The target was a DUF6292 domain-containing protein from Kutzneria, possibly just one domain of it, and the binder was a nanobody.

Target sequence: MNVDPDSLTARGLANYVVSVAAALRVPGHAVHHEVSELSSAYLALHRRSPVFPEMDLMLLWDERHGWSVALETAPADDPVVLAYLGGDVLAEADEVHRFVEDVIAGRCPGQPEAPTPLDHDQIEELVWRLAARAEDGLAA

Starting nanobody: QLQLVESGGGLVQAGGSMRLSCAASGTVSVYLFGWHRQAPGKQRELVAKIFKGIGSLDDSVKGRFTISRDNTKNTVYLQMNSLKVEDTAVYYCAATDTYSDDYDYWGQGTQVTVSS

Modelled complex:
Amino acid sequence: MNVDPDSLTARGLANYVVSVAAALRVPGHAVHHEVSELSSAYLALHRRSPVFPEMDLMLLWDERHGWSVALETAPADDPVVLAYLGGDVLAEADEVHRFVEDVIAGRCPGQPEAPTPLDHDQIEELVWRLAARAEDGLAA
Amino acid sequence: QLQLVESGGGLVQAGGSMRLSCAASGTVSVYLFGWHRQAPGKQRELVAKIFKGIGSLDDSVKGRFTISRDNTKNTVYLQMNSLKVEDTAVYYCAATDTYSDDYDYWGQGTQVTVSS
């Protein structure tokens, strides 16, 4: 999405990512997000998949596909996604938490393939939804 | 119902090399694959696994074996180098669409025999 970094939408994304990090008890220094043409977020989970116990897990978000859990690869390498949450790209923080725990437990939550990316009209709606979360986060 | 067929086993001298193949009957891009082996009188053990190009090897075969996959052929490979007599076993390809080492689909196995 192309919005100003000082916009209500950018503040809304920050508030949303912080709410998810809080539900997962991920400390602030392990949370990053970017507002850009393809806005994204990254949370270092400091948890391991039992399948690949030498690799940390990360929680990823992007504006077109929503949340996913991936194996943390080297910075130059593409992430290896274990599962996508699917459904609403702004899933409730508790839903994201349950998804992460289910992936770690090997319960096959969400879906293995990337969901259909949001189209232009859906991204315009997302901009409005995030702007509303700038106010909702302040009211809480 | 995924079907798995192993090939490439046989007789090889110690120090030699061999490549096993596991052909899958359908699209398997999201499956975890594991190579297991069972020596006579022993329990079946996981020796290598791969998911979306990320491989992991048991310590007993690290540095000697390599696991890889070719999604265009729906095939997983186990390259075995510097083979030892103790690598003699029936090798099984297994797969699952869960994120655990609880494999649901199994091939019939291929015999690997390493002679001194």

The site was a largely hydrophobic patch: target loop residues P50–F52, V80, V81, G106–C108 and P112, strand residues L71 and L82, and helix residue A105. Numbering is sequential along each chain, not an antibody scheme. All structures and effects on binding were a model's predictions, presumably reasonable but never measured.

## Trial 1

K49F/S100Q changed the starting design, the first incumbent. Binder K49 in CDR2 had packed against target V51 and hydrogen-bonded to its backbone, while S100 in CDR3 had grazed V51. The predicted consequence was much weaker binding. No reliable pose emerged, perhaps because phenylalanine cannot supply lysine's hydrogen bond.

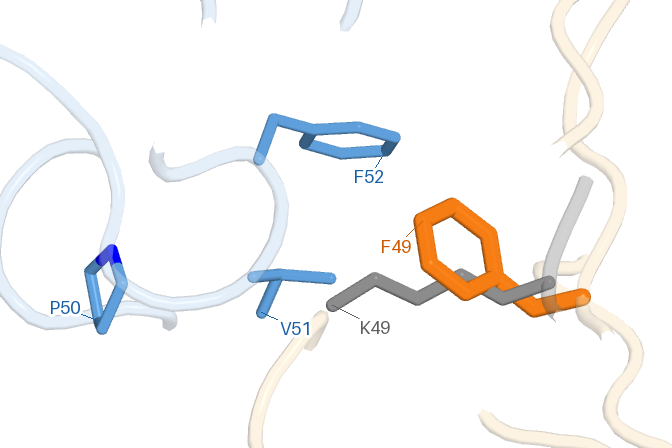
K49F near target P50, V51 and F52, with the old side chain gray, the new one orange and target residues blue. Throughout, dashed lines are the polar contacts of just the one model drawn; the text counts only contacts that most of the models share.

## Trial 2

Y31Q/S100N replaced CDR1's Y31, which had no steady contact, and S100, beside target V51. Carrying both, the binder was predicted to bind better and became the incumbent. Q31 lay against target P112 and hydrogen-bonded to E113, while N100 bonded to the target's G106 backbone. Either amide may have helped by finding a polar partner.

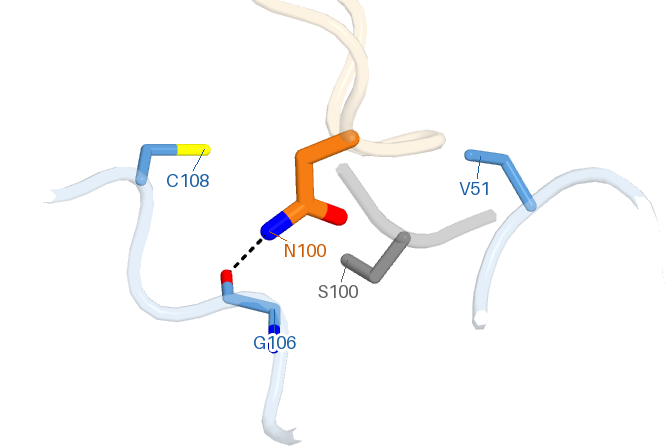
S100N near target V51, G106 and C108.

## Trial 3

K49F/F51M altered two CDR2 residues: K49, which held target V51 and F52, and F51, nestled among target F52, V80, V81 and L82. Predicted binding went down sharply. The complex could not be placed with confidence, and losing either the amine or the ring might explain why.

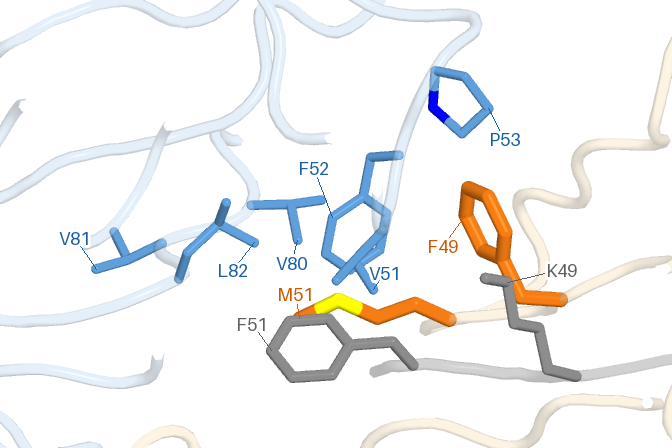
K49F/F51M near target V51, F52 and V80–L82.

## Trial 4

I54Y/Y99D swapped CDR2's I54, which touched target F52, L71 and V80, and CDR3's Y99, which touched target P50, V51, L82, G106 and C108 and bonded to the V103 backbone. For this pair, modelled binding worsened greatly, with no dependable pose. A charge in greasy surroundings was a plausible cause, as was crowding at position 54.

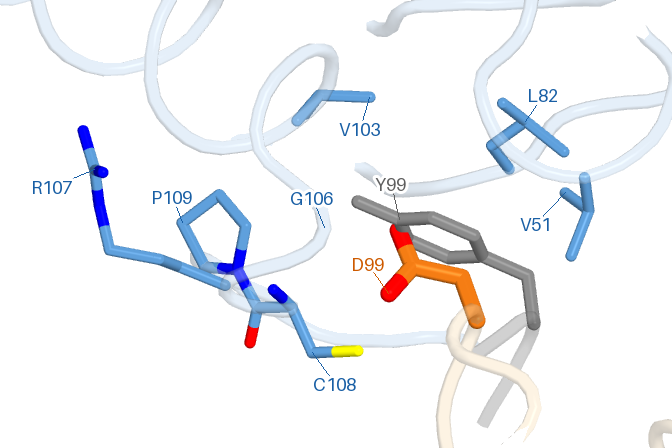
Y99D laid onto the earlier pose, near target V51, L82, V103 and C108.

## Trial 5

K49E reversed the charge of the lysine bonded to target V51's backbone. With it, the binder was expected to bind far worse than the incumbent. No convincing pose was found. A carboxylate cannot donate a hydrogen bond to a backbone carbonyl and probably repelled it.

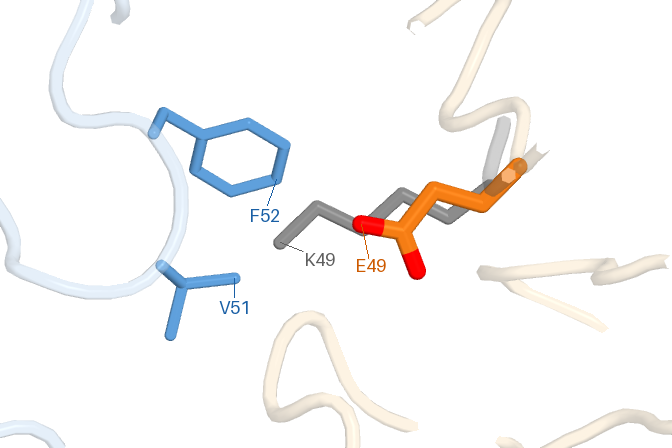
K49E near target V51 and F52.

## Trial 6

K49Q put a neutral amide in place of the same lysine against target V51 and F52. Computed binding went down. Q49 only brushed V51, suggesting that a shorter, uncharged donor could not replace lysine.

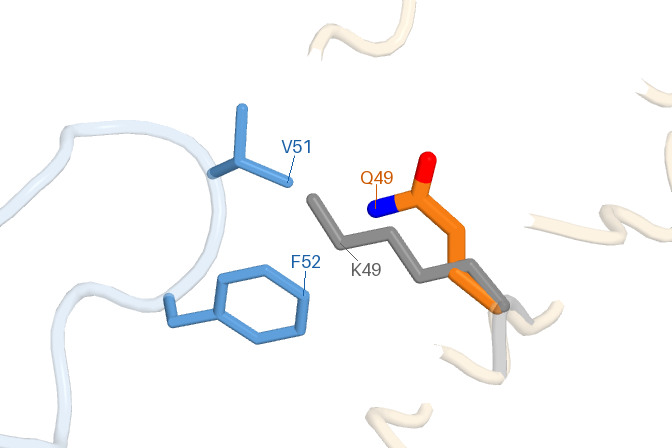
K49Q near target V51 and F52.

## Trial 7

D97S removed a CDR3 charge that had scarcely reached target P112. The predicted effect was improved binding, and the swap was kept. S97 was equally peripheral, so its own contacts did not explain the gain. Elsewhere, binder Q31 bonded to target P112's backbone, and target F52 met binder Y99 instead of I54 and S56, hinting at an indirect effect.

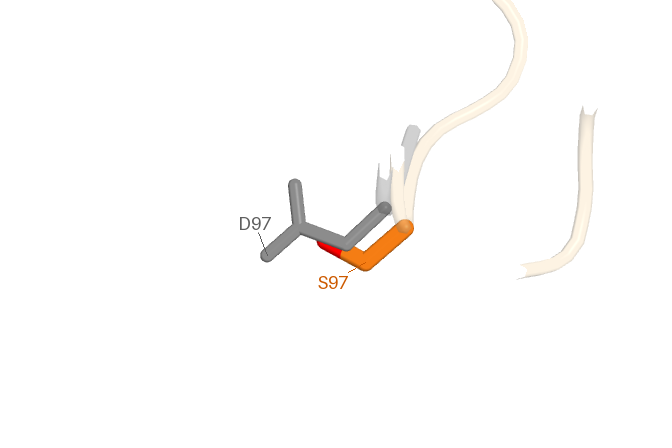
D97S, with no target residue close enough to draw.

## Trial 8

I54V shortened a side chain resting on target L71 and V80. Carrying it, the binder was predicted to bind like the incumbent, which stayed. V54 kept both contacts and added target M55, so the extra carbon seemed dispensable.

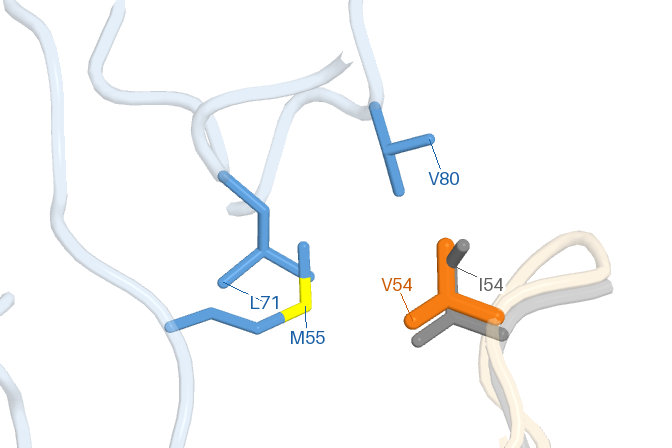
I54V near target M55, L71 and V80.

## Trial 9

F51Y/Y99F added a hydroxyl to the ring against target F52 and V80–L82, and removed one from the tyrosine bonded to target V103. Modelled binding fell. Y51 hydrogen-bonded to the target's V81 backbone, while F99 touched target V51, L82 and C108 without the V103 bond. Burying the new hydroxyl may have cost more than its bond repaid, though neither swap was isolated.

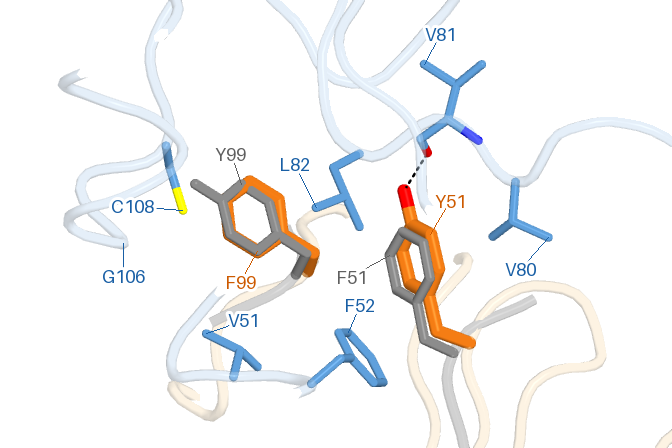
F51Y/Y99F near target V51, F52, V81, L82 and C108.

## Trial 10

Y99H replaced the tyrosine lying against target F52, L82, V103, G106 and C108. Here the prediction was far poorer binding. H99 made hydrogen bonds with the target backbone at V51, L82, G106 and R107, but binder N100 lost its G106 bond, and framework K62 its salt bridge to target E54. The smaller, more polar ring probably suited this hydrophobic patch badly.

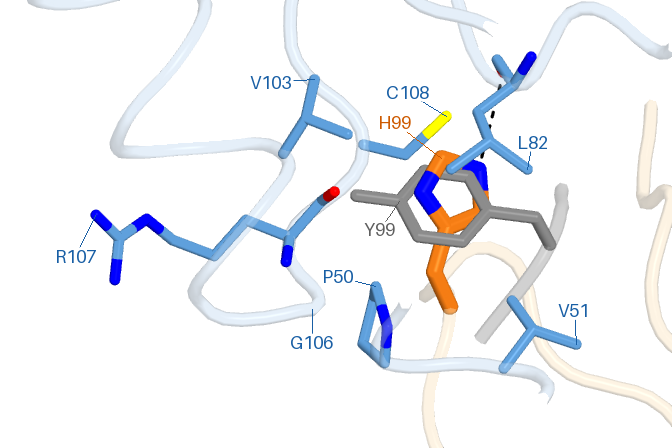
Y99H near target V51, L82, V103 and G106–C108.

## Trial 11

V30H/Y99F changed CDR1's V30, which lacked a steady contact, and the tyrosine bonded to target V103. With both, the binder was expected to bind about as well as the incumbent and was not adopted. H30 skimmed target P112. F99 lay on target L82, G106 and C108, with main-chain bonds to V51 and G106, suggesting the hydroxyl was not essential.

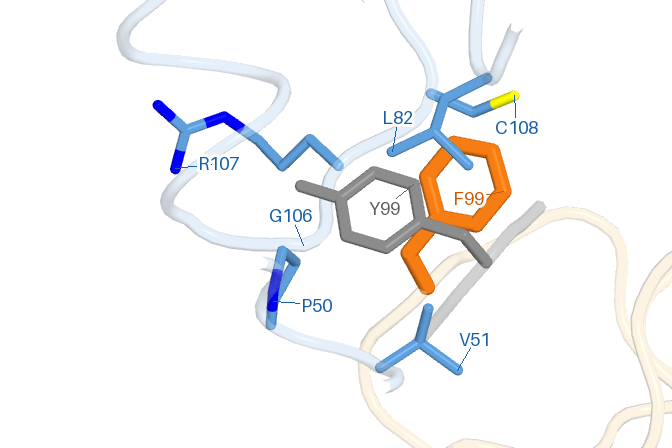
Y99F near target V51, L82, G106 and C108, with the old binder laid onto the new pose.

## Trial 12

V30H alone replaced that unengaged valine. Predicted binding dropped. H30 hydrogen-bonded to target P112 and E113, but binder Q31 lost its P112 bond, F51 its contact with target V81, and K62 its salt bridge. Histidine may have competed with its neighbor. Set beside trial 11, this suggested that Y99F helped when H30 was present.

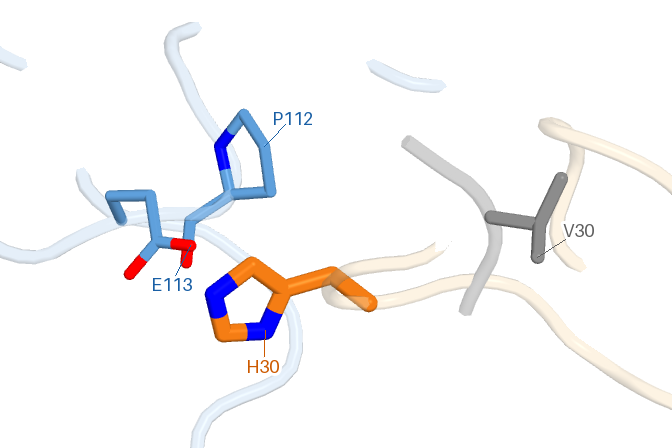
V30H near target P112 and E113, with the old binder laid onto the new pose.

## Trial 13

L32V/Y99F trimmed CDR1's L32, by then without a steady contact, and again changed the tyrosine bonded to target V103. Computed binding improved, making this the incumbent. The pose shifted: F99 settled against target P50, V51, L82 and G106, with a main-chain bond to G106, and binder Q31 bonded to L82's backbone. V32 hardly met target V51. The smaller side chains may together have allowed a better fit.

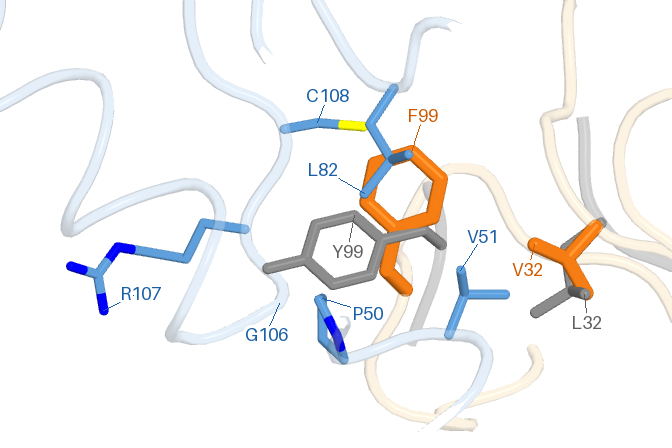
L32V/Y99F near target P50, V51, L82 and G106, with the old binder laid onto the new pose.

## Trial 14

G53S/I54V altered CDR2's G53, which had no lasting contact, and I54, then on target F52 and V80. Carrying these, the binder roughly matched the incumbent in predicted binding and did not replace it. S53 grazed target V80, and V54 kept its contacts and added target L71. Valine again seemed adequate.

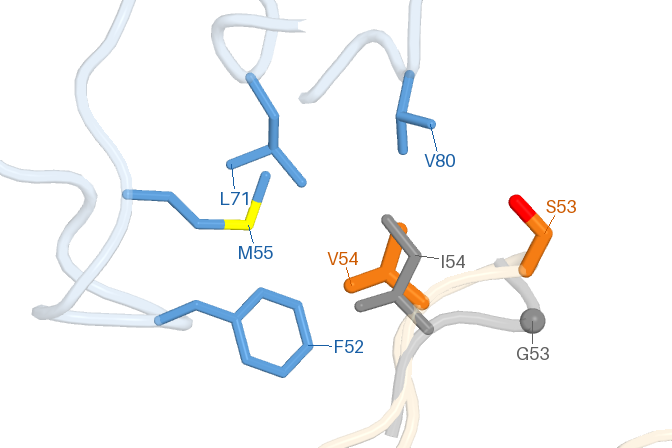
G53S/I54V near target F52, M55, L71 and V80.

## Trial 15

F99H exchanged the ring seated on target P50, V51, L82 and G106. Modelled binding went down steeply. H99 kept all those contacts, so they did not explain the loss. As in trial 10, the cost of burying a polar ring was a likely reason.

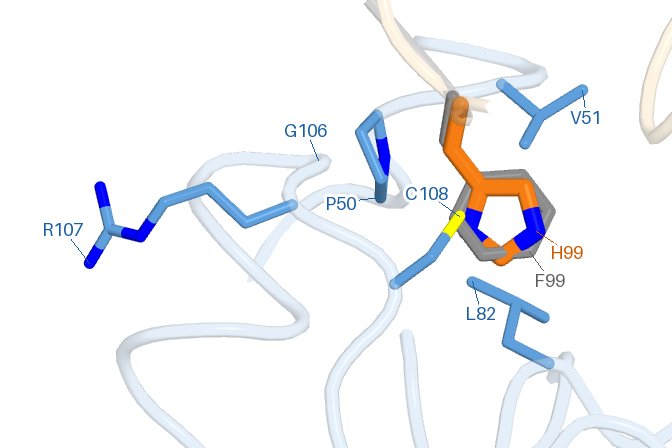
F99H near target P50, V51, L82 and G106.

## Trial 16

F51M/S97W replaced F51, against target V51, F52, V80 and L82, and S97, just reaching target C108. The predicted result was much worse binding. M51 lost the V80 contact, and W97 gained nothing. A flexible chain probably filled the patch less well than a ring, although tryptophan's bulk may also have hurt.

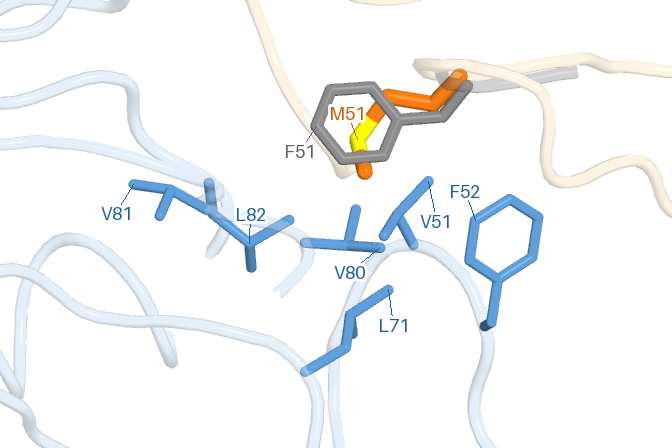
F51M near target V51, F52, V80 and L82.

## Trial 17

F51K/G55L changed that same phenylalanine and CDR2's G55, which lightly touched target F52. With these swaps, the binder was predicted to bind far worse than the incumbent and had no trustworthy pose. Lysine may have brought charge into the hydrophobic patch, or leucine may have strained the loop.

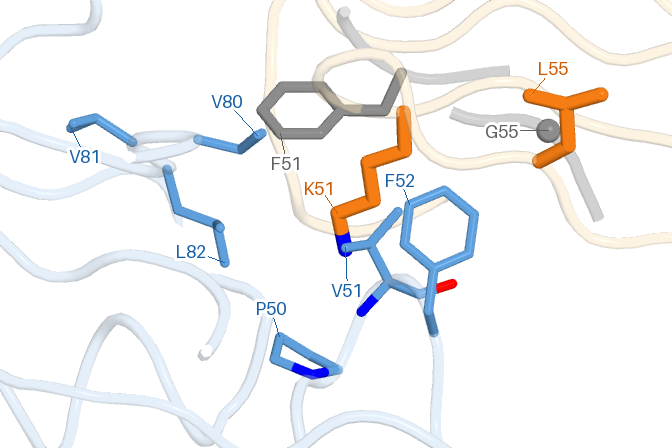
F51K/G55L laid onto the earlier pose, near target P50–F52 and V80–L82.

## What the predictions favored

The best design came from trial 13. It carried Y31Q/L32V/D97S/Y99F/S100N, had a confidently modelled interface, and was predicted to bind far better than the start.

Final nanobody: QLQLVESGGGLVQAGGSMRLSCAASGTVSVQVFGWHRQAPGKQRELVAKIFKGIGSLDDSVKGRFTISRDNTKNTVYLQMNSLKVEDTAVYYCAATSTFNDDYDYWGQGTQVTVSS

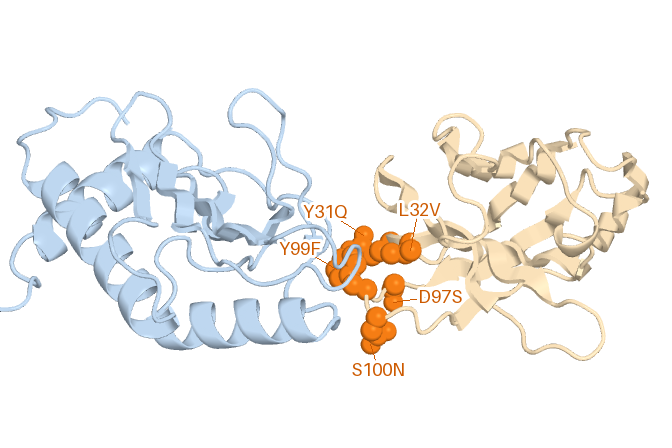
The final complex, with the target pale blue, the binder pale orange and side chains that differ from the start as orange spheres.

The predictions favored two hydrophobic rings on the binder: F51 against target V51, F52, V80 and L82, and F99 against target P50, V51, L82 and G106. Around them, binder K49, K52 and Q31 hydrogen-bonded to the target backbone at V51, V81 and L82, respectively. Binder S56 and N100 added packing on target F52 and G106. Position 54 accepted isoleucine or valine, and position 97 did better with serine than aspartate.

The clearest things to avoid were replacing K49 and putting histidine at 99. Histidine at 30 also lowered predicted binding on its own, and every design that replaced F51 fared worse, though always alongside another swap. Overall, the models favored keeping the center aromatic and nonpolar, with hydrogen-bond donors reaching the target's backbone around its edge.